# Side-chain changes in a minibinder against a heavy-metal resistance protein

The target is a heavy-metal resistance protein from Bacteroidota.

Target sequence: MLGKIWFIAIILLGSLSVRAQDCLLGIGVENTEIIIKTFQLNESQIATMEALRGELSVNSKSLEDQIEKLLAEHPQSKEEDLITMGDKYKALQAQLIQVSIEADKSLLEAFNAKQYERYLELCKAAIRKPIFANPMEYETESKEE

Starting binder sequence: QEEEEEKLERLEELARELLQEVPEEAAAAARAGRRSRRRRRIAAQVIEILKKMAAFIIKRLAS

In silico complex, binder last:
């Protein structure tokens, strides 16, 4: 019974670091079936995810091109060269992480309240910082007090 | 002298941060499909940079 580890499979998709890292869905992975099954995405949400995957691929490719150019062309013979190149690499890698977070956030914004609550539970279990998103269902009828 | 200590501290910090990131990138690349070759290539290049950083740190500490 305790051997059922559906929640651990999601953690394996995102990243296994036991540090205070962002709780990524990881929609950019090649096989998204774990995401679909874990959150029981409907056809509209799957279509949204595939569109977001396409946009993420374009943005990521541009940043990866810049990273490869940096690592191939930047001087590396002096201590200061390594420091400068390391700083530039971190900035590009941070941008890569950010475009992944924004893609995951956009999918989370299409979740209903139960799907998002499940996401929060999985993030808490993995000791990860959840991506903040406002599920649209909460604002539909509460214009008034 | 103060500048040299600052550079060593910056280099150690960068190496530590890159060392934390490489295992996660390598694991993601191993599971990823068509883009994994590129990510593995980038991860390998970062590992080579880490080796160069370590060599400088060791040389500075051994002197």
């Amino acid at each position: 019974m305790l051997g059922k580890i559906w929640f651990i499979a999601i953690i394996l998709l995102g990243s296994l670091s036991v540090r205070a890292q962002d709780c990524l869905l990881g929609i950019g992975v090649e096989n998204t079936e774990i995401i679909i099954k874990t959150f029981q995405l409907n056809e509209s949400q799957i279509a949204t995810m595939e569109a977001l995957r396409g946009e993420l691929s374009v943005n990521s490719k541009s940043l990866e091109d810049q990273i490869e150019k940096l690592l191939a062309e930047h001087p590396q013979s002096k201590e200061e060269d390594l420091i400068t190149m390391g700083d530039k690499y971190k900035a590009l890698q941070a941008q890569l992480i950010q475009v992944s977070i924004e893609a995951d956030k956009s999918l989370l914004e299409a979740f209903n309240a139960k799907q998002y609550e499940r996401y929060l539970e999985l993030c808490k279990a993995a000791i990860r910082k959840p991506i903040f998103a406002n599920p649209m269902e909460y604002e539909t009828e509460s214009k008034e007090e | 002298q103060e500048e040299e200590e600052e550079k060593l501290e910056r280099l150690e910090e960068l190496a530590r941060e890159l060392l934390q990131e490489v295992p996660e990138e390598a694991a993601a690349a191993a599971r990823a499909g068509r883009r994994s070759r590129r990510r593995r290539r980038i991860a390998a290049q970062v590992i080579e940079i880490l080796k160069k950083m370590a060599a400088f740190i060791i040389k500075r500490l051994a002197s």

All structures and outcomes here are computed predictions, and none has been confirmed by experiment.

1. Binder Leu14 rests against target Ile83, Gly86, Asp87 and Lys90, and binder Phe56 against target Lys78, Glu79 and Leu82. Does changing leucine 14 to histidine and phenylalanine 56 to asparagine tighten binding? No, predicted binding is weaker, so the starting design remains the reference. No reliable bound arrangement emerges, possibly because two hydrophobic contacts turn polar.

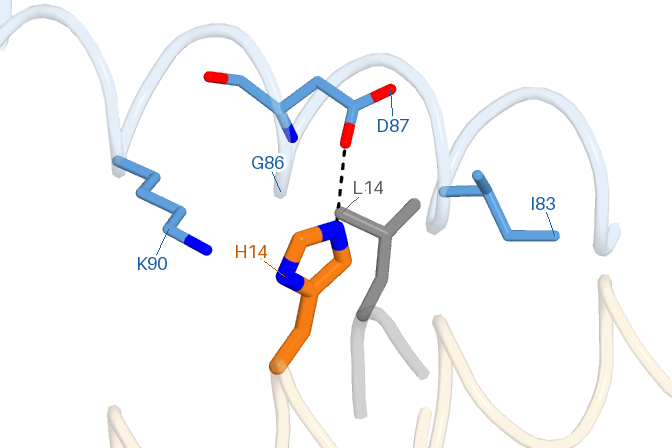
Leucine 14 to histidine, with the old side chain gray, the new one orange, and target Ile83, Gly86, Asp87 and Lys90 blue. Throughout, dashed lines are the polar contacts of just the one model drawn; the description keeps to bonds found in a majority of the models.

2. Binder Glu25 hydrogen-bonds to target Gln93, Arg38 forms salt bridges with target Glu64, Asp65 and Glu68, and Ile49 touches target Leu71 and Met85. How well does the design bind after changing glutamate 25 to asparagine, arginine 38 to lysine and isoleucine 49 to valine? Better, by prediction, and this variant becomes the reference. Asn25 grazes target Tyr89 and Gln93, Lys38 keeps the bridge to target Asp65, and Val49 still meets target Met85. These sparser contacts do not explain the gain.

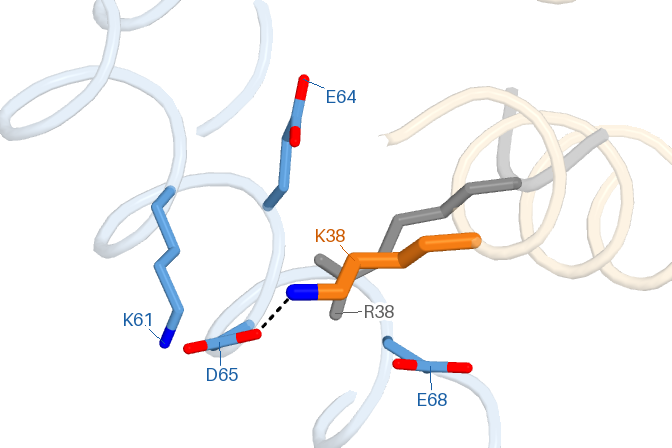
Arginine 38 to lysine, beside target Lys61, Glu64, Asp65 and Glu68.

3. Binder Arg31 contacts target Val29 and Glu30, Lys38 pairs with target Asp65, and Phe56 covers target Ser77 through Glu79 and Leu82. True or false: changing arginine 31 to histidine, lysine 38 to tyrosine and phenylalanine 56 to arginine weakens binding? True, predicted binding is far weaker. The binder's placement is uncertain, and no single change can be blamed.

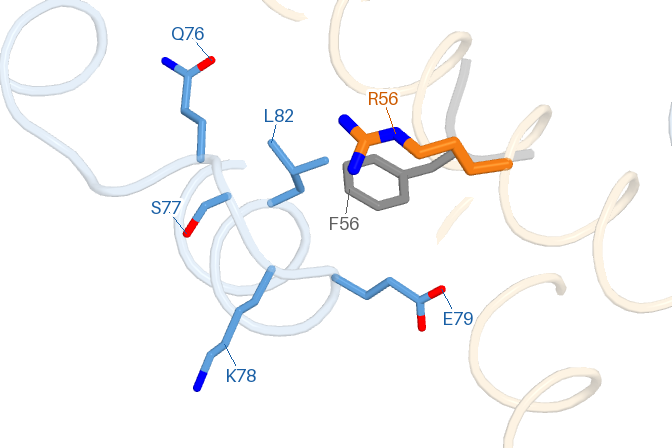
Phenylalanine 56 to arginine, beside target Ser77, Lys78, Glu79 and Leu82.

4. In the binder's second helix, Ile42 nestles against target Glu64, Ile67 and Glu68, and Met53 against target Leu82. Does changing isoleucine 42 to alanine and methionine 53 to leucine strengthen binding? No, modelled binding is much weaker, with no dependable complex. Alanine may be too small to reach target Ile67, though Leu53 could also contribute.

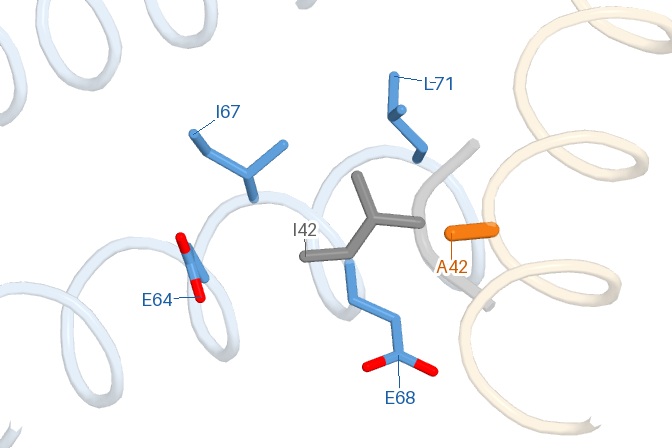
Isoleucine 42 to alanine, beside target Glu64, Ile67, Glu68 and Leu71.

5. Binder Ala43 has no consistent target contact, while Phe56 lies against target Ser77 through Glu79 and Leu82. How does binding fare after changing alanine 43 to isoleucine and phenylalanine 56 to histidine? It is predicted to improve, and both changes enter the reference. Ile43 also lacks a regular partner, and His56 touches target Glu79 and Leu82. A more polar ring may suit this partly charged patch, or Ile43 may help the binder's own packing.

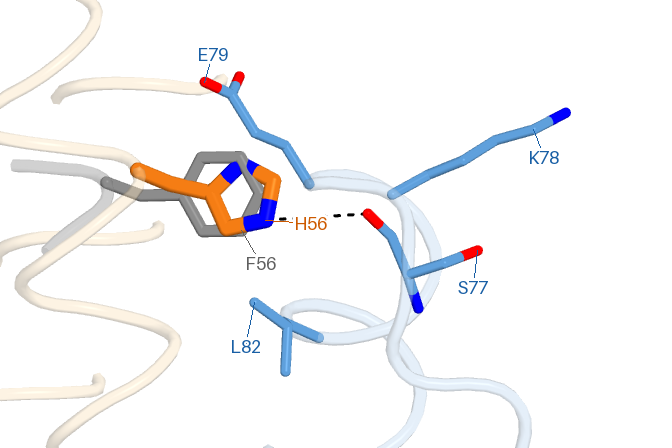
Phenylalanine 56 to histidine, beside target Ser77, Lys78, Glu79 and Leu82.

6. Binder Glu21 brushes target Tyr89 and Gln93, and Arg60 forms a salt bridge with target Glu79. True or false: changing glutamate 21 to serine and arginine 60 to lysine loosens binding? False; predicted binding is roughly equal, and the reference stays. Ser21 fits against both target residues and hydrogen-bonds to Tyr89, while Lys60 preserves the bridge. Losses elsewhere, including binder Leu14's contact with target Lys90, may offset the gains.

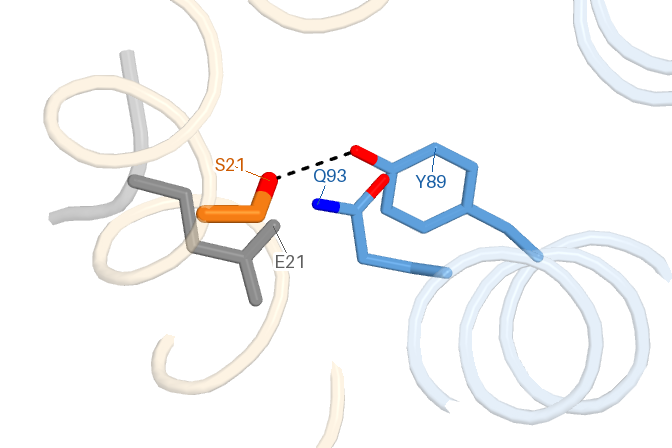
Glutamate 21 to serine, beside target Tyr89 and Gln93.

7. Binder Arg31 touches target Val29 and shares a backbone hydrogen bond with target Glu30, while Arg39 forms a salt bridge with target Glu64. Does changing arginine 31 to asparagine and arginine 39 to tyrosine tighten binding? No, computed binding is weaker. Asn31 only skims target Glu30, and Tyr39 hydrogen-bonds to target Glu64. Losing the loop contact, the charge pairing or both could account for it.

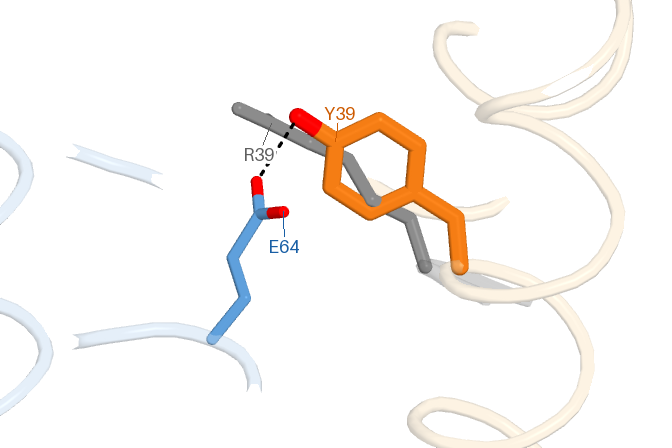
Arginine 39 to tyrosine, beside target Glu64.

8. Binder Arg10 touches target Ile83 and pairs with target Asp87, while Ile42 meets target Glu64, Ile67 and Glu68. How well does the design bind after changing arginine 10 to methionine and isoleucine 42 to lysine? Far less well, according to the prediction, which settles on no clear arrangement. Despite the nearby acids, position 42 may need a hydrophobic side chain, but Arg10's charge is lost too.

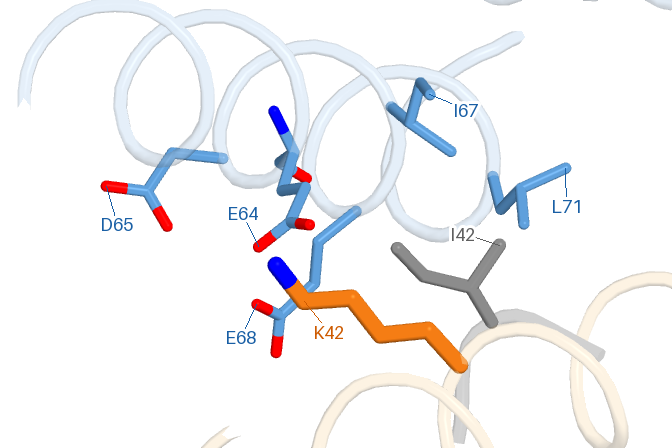
Isoleucine 42 to lysine, beside target Glu64, Asp65, Ile67 and Glu68.

9. Binder Arg31 holds the target loop at Val29 and Glu30, and binder Gly33, itself in a loop, grazes that glutamate. True or false: changing arginine 31 to tyrosine and glycine 33 to arginine weakens binding? True, and the predicted loss is large. Tyr31 scarcely reaches target Gly26, Arg33 finds no lasting partner, and binder Arg35 loses its bridge to target Glu64. The added ring or the loss of flexible glycine may reshape the binder's turn.

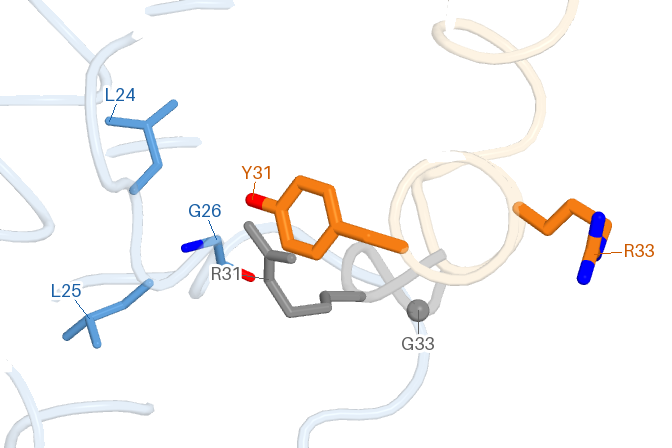
Arginine 31 to tyrosine and glycine 33 to arginine, near target Leu24, Leu25 and Gly26, with the old binder overlaid on the new pose.

10. Binder Arg35 pairs with target Glu64, while Lys52 hydrogen-bonds to target Gln76 and touches target Leu82. Does changing arginine 35 to glutamine and lysine 52 to leucine improve binding? No, it is expected to weaken. Gln35 merely brushes target Gly28, Leu52 keeps its neighbours without the hydrogen bond, and binder Arg31 loses its backbone bond to target Glu30. The missing polar interactions are a plausible cause.

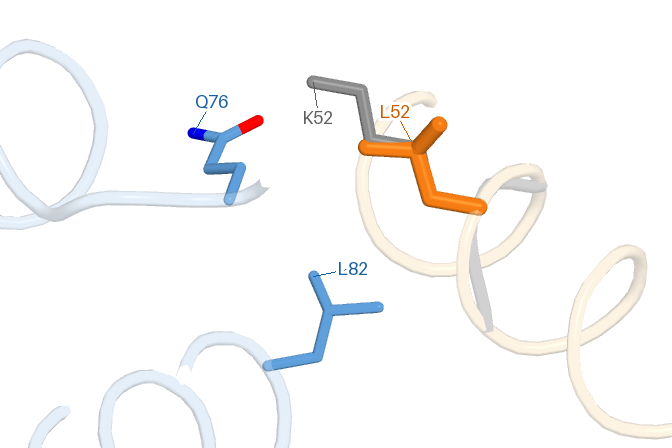
Lysine 52 to leucine, beside target Gln76 and Leu82, with the old binder overlaid on the new pose.

11. Binder Glu21 lightly touches target Tyr89 and Gln93, and Ala32 has no regular target partner. How does binding fare after changing glutamate 21 to serine and alanine 32 to methionine? It is predicted to tighten, making this variant the reference. Ser21 again hydrogen-bonds to target Tyr89, and Met32 skims target Gly28, Glu30 and Glu64. Binder Arg34 gains a backbone hydrogen bond to target Glu30, and Arg39 reaches target Leu96. Since Ser21 brings no net gain alongside Lys60, Met32 may help seat the loop, although neither change is tested alone.

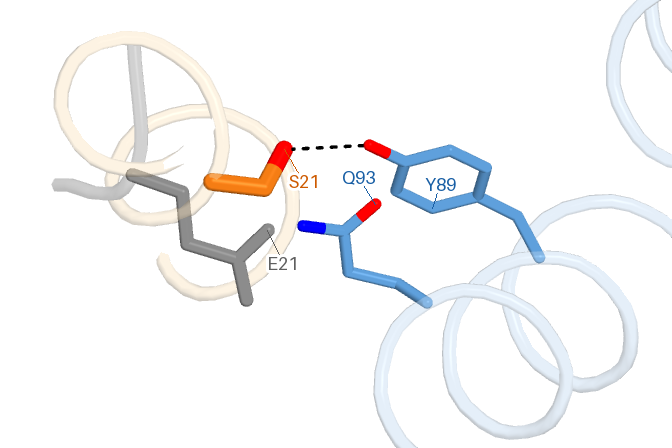
Glutamate 21 to serine, beside target Tyr89 and Gln93.

12. Binder Leu18 leans on target Tyr89, to which binder Ser21 hydrogen-bonds. True or false: changing leucine 18 to glutamine and serine 21 to threonine loosens binding? True, modelled binding is weaker. Gln18 hardly meets the tyrosine, and Thr21 makes no consistent contact. This ring may prefer a hydrophobic neighbour together with a small, unbranched hydrogen-bond partner.

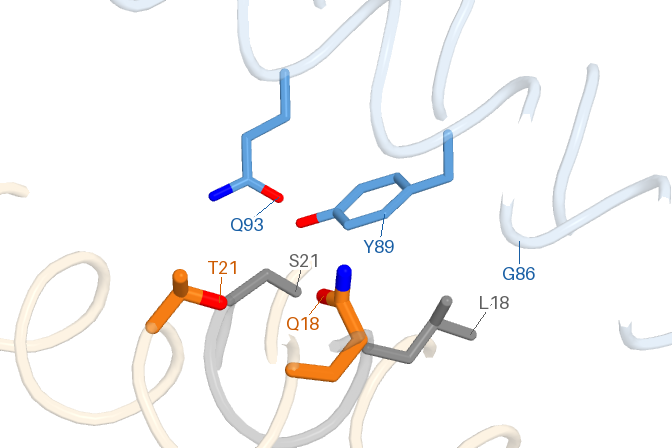
Leucine 18 to glutamine and serine 21 to threonine, beside target Gly86, Tyr89 and Gln93.

13. Binder Lys38 forms a salt bridge with target Asp65, while Gln45 touches target Leu71 and hydrogen-bonds to the backbone of target Glu68. Does changing lysine 38 to histidine and glutamine 45 to isoleucine strengthen binding? No, predicted binding falls. His38 hydrogen-bonds to target Glu68, and Ile45 keeps only the contact with target Leu71. The new bond probably cannot replace both the salt bridge and the backbone bond.

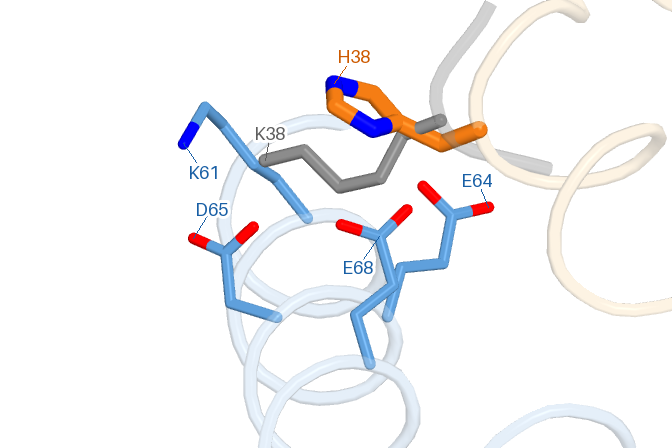
Lysine 38 to histidine, beside target Lys61, Glu64, Asp65 and Glu68.

14. In the binder's first helix, Leu11 sits against target Glu79 and Ile83, and Glu24 grazes target Gln93 and Ile97. How well does the design bind after changing leucine 11 to glutamine and glutamate 24 to aspartate? Much less well, by prediction, and without a reliable placement. Losing hydrophobic Leu11 seems the likelier cause, as the other change is conservative and peripheral.

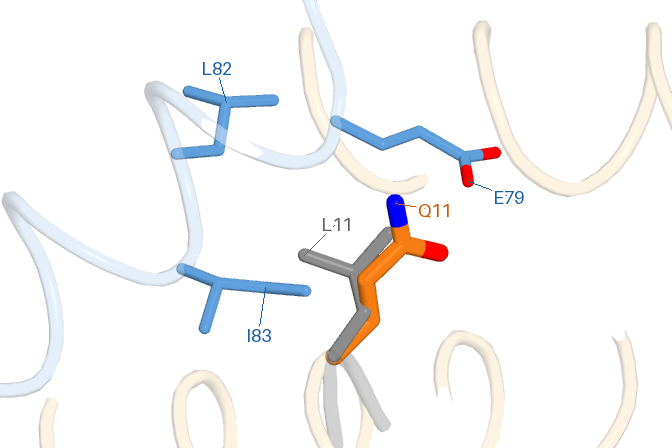
Leucine 11 to glutamine, beside target Glu79, Leu82 and Ile83, with the variant overlaid on the earlier design's pose.

15. Binder Leu11 contacts target Glu79 and Ile83, and Glu17 pairs with target Lys90. True or false: changing leucine 11 to histidine and glutamate 17 to asparagine weakens binding? True, computed binding drops sharply. His11 hydrogen-bonds to target Glu79 but leaves Ile83, while Asn17 touches target Lys90 without a salt bridge. Both losses may matter.

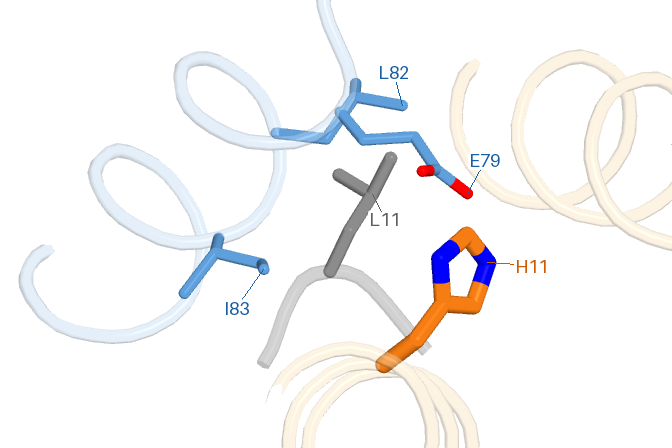
Leucine 11 to histidine, beside target Glu79, Leu82 and Ile83.

16. Binder Leu11 meets target Glu79 and Ile83, Ala26 has no lasting contact, and Met53 touches target Leu82. Does changing leucine 11 to serine, alanine 26 to glutamate and methionine 53 to leucine tighten binding? No, predicted binding is far weaker. Ser11 hydrogen-bonds to target Glu79 but misses Ile83, Glu26 stays unengaged, and Leu53 still meets target Leu82. All three polar replacements of Leu11 accompany large losses, suggesting that its hydrophobic packing matters.

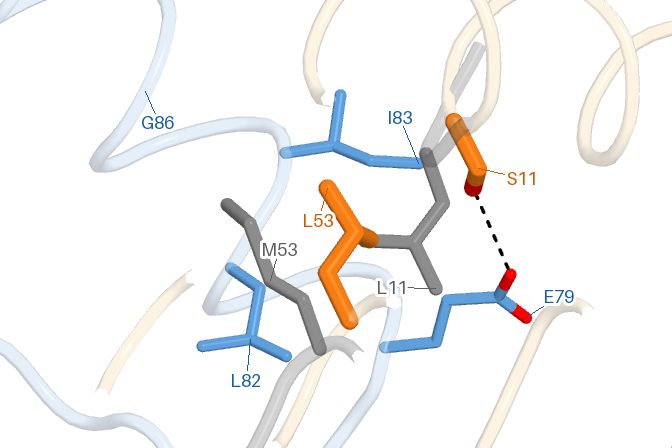
Leucine 11 to serine and methionine 53 to leucine, beside target Glu79, Leu82, Ile83 and Gly86.

17. Binder Lys7 touches target Ile83, and Leu14 touches target Ile83, Gly86 and Asp87. How does binding fare after changing lysine 7 to tryptophan and leucine 14 to valine? It is expected to stay about the same, and the reference stands. Trp7 spans target Glu80 and Ile83, while Val14 retains target Ile83 and Gly86. Keeping that isoleucine covered may be enough.

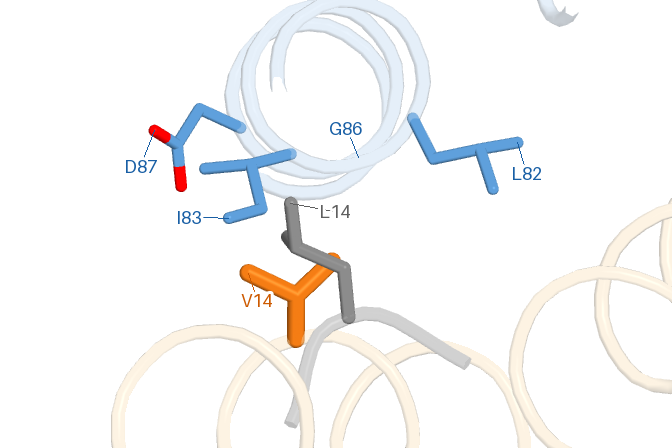
Leucine 14 to valine, beside target Leu82, Ile83, Gly86 and Asp87.

The best design is variant 11, predicted to bind far better than the start. It carries the new residues Ser21, Asn25, Met32, Lys38, Ile43, Val49 and His56.

Final binder sequence: QEEEEEKLERLEELARELLQSVPENAAAAARMGRRSRKRRRIIAQVIEVLKKMAAHIIKRLAS

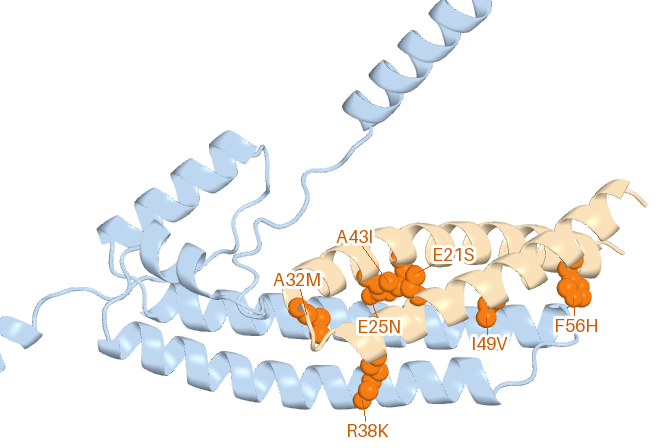
The final complex, with the target pale blue, the binder pale orange and side chains that differ from the start as orange spheres.

The predictions favor hydrophobic binder residues along the target's helices, although combined changes leave individual roles inferred. Leu11 and a leucine or valine at 14 cover target Ile83, Leu18 meets target Tyr89, Ile42 meets target Ile67, and Met53 joins His56 on target Leu82.

Around these, they favor positive side chains at binder positions 10, 38, 39 and 60, facing target Asp87, Asp65, Glu64 and Glu79 respectively, and an acid at 17 facing target Lys90. Binder Ser21, Gln45 and Lys52 supply hydrogen bonds, and Arg31 holds the target loop at Val29 and Glu30. The predictions disfavor variants that make binder positions 11, 14 or 18 polar, shrink or charge position 42, replace Arg31, or trade the hydrogen bonds at 45 or 52 for hydrophobic contact alone.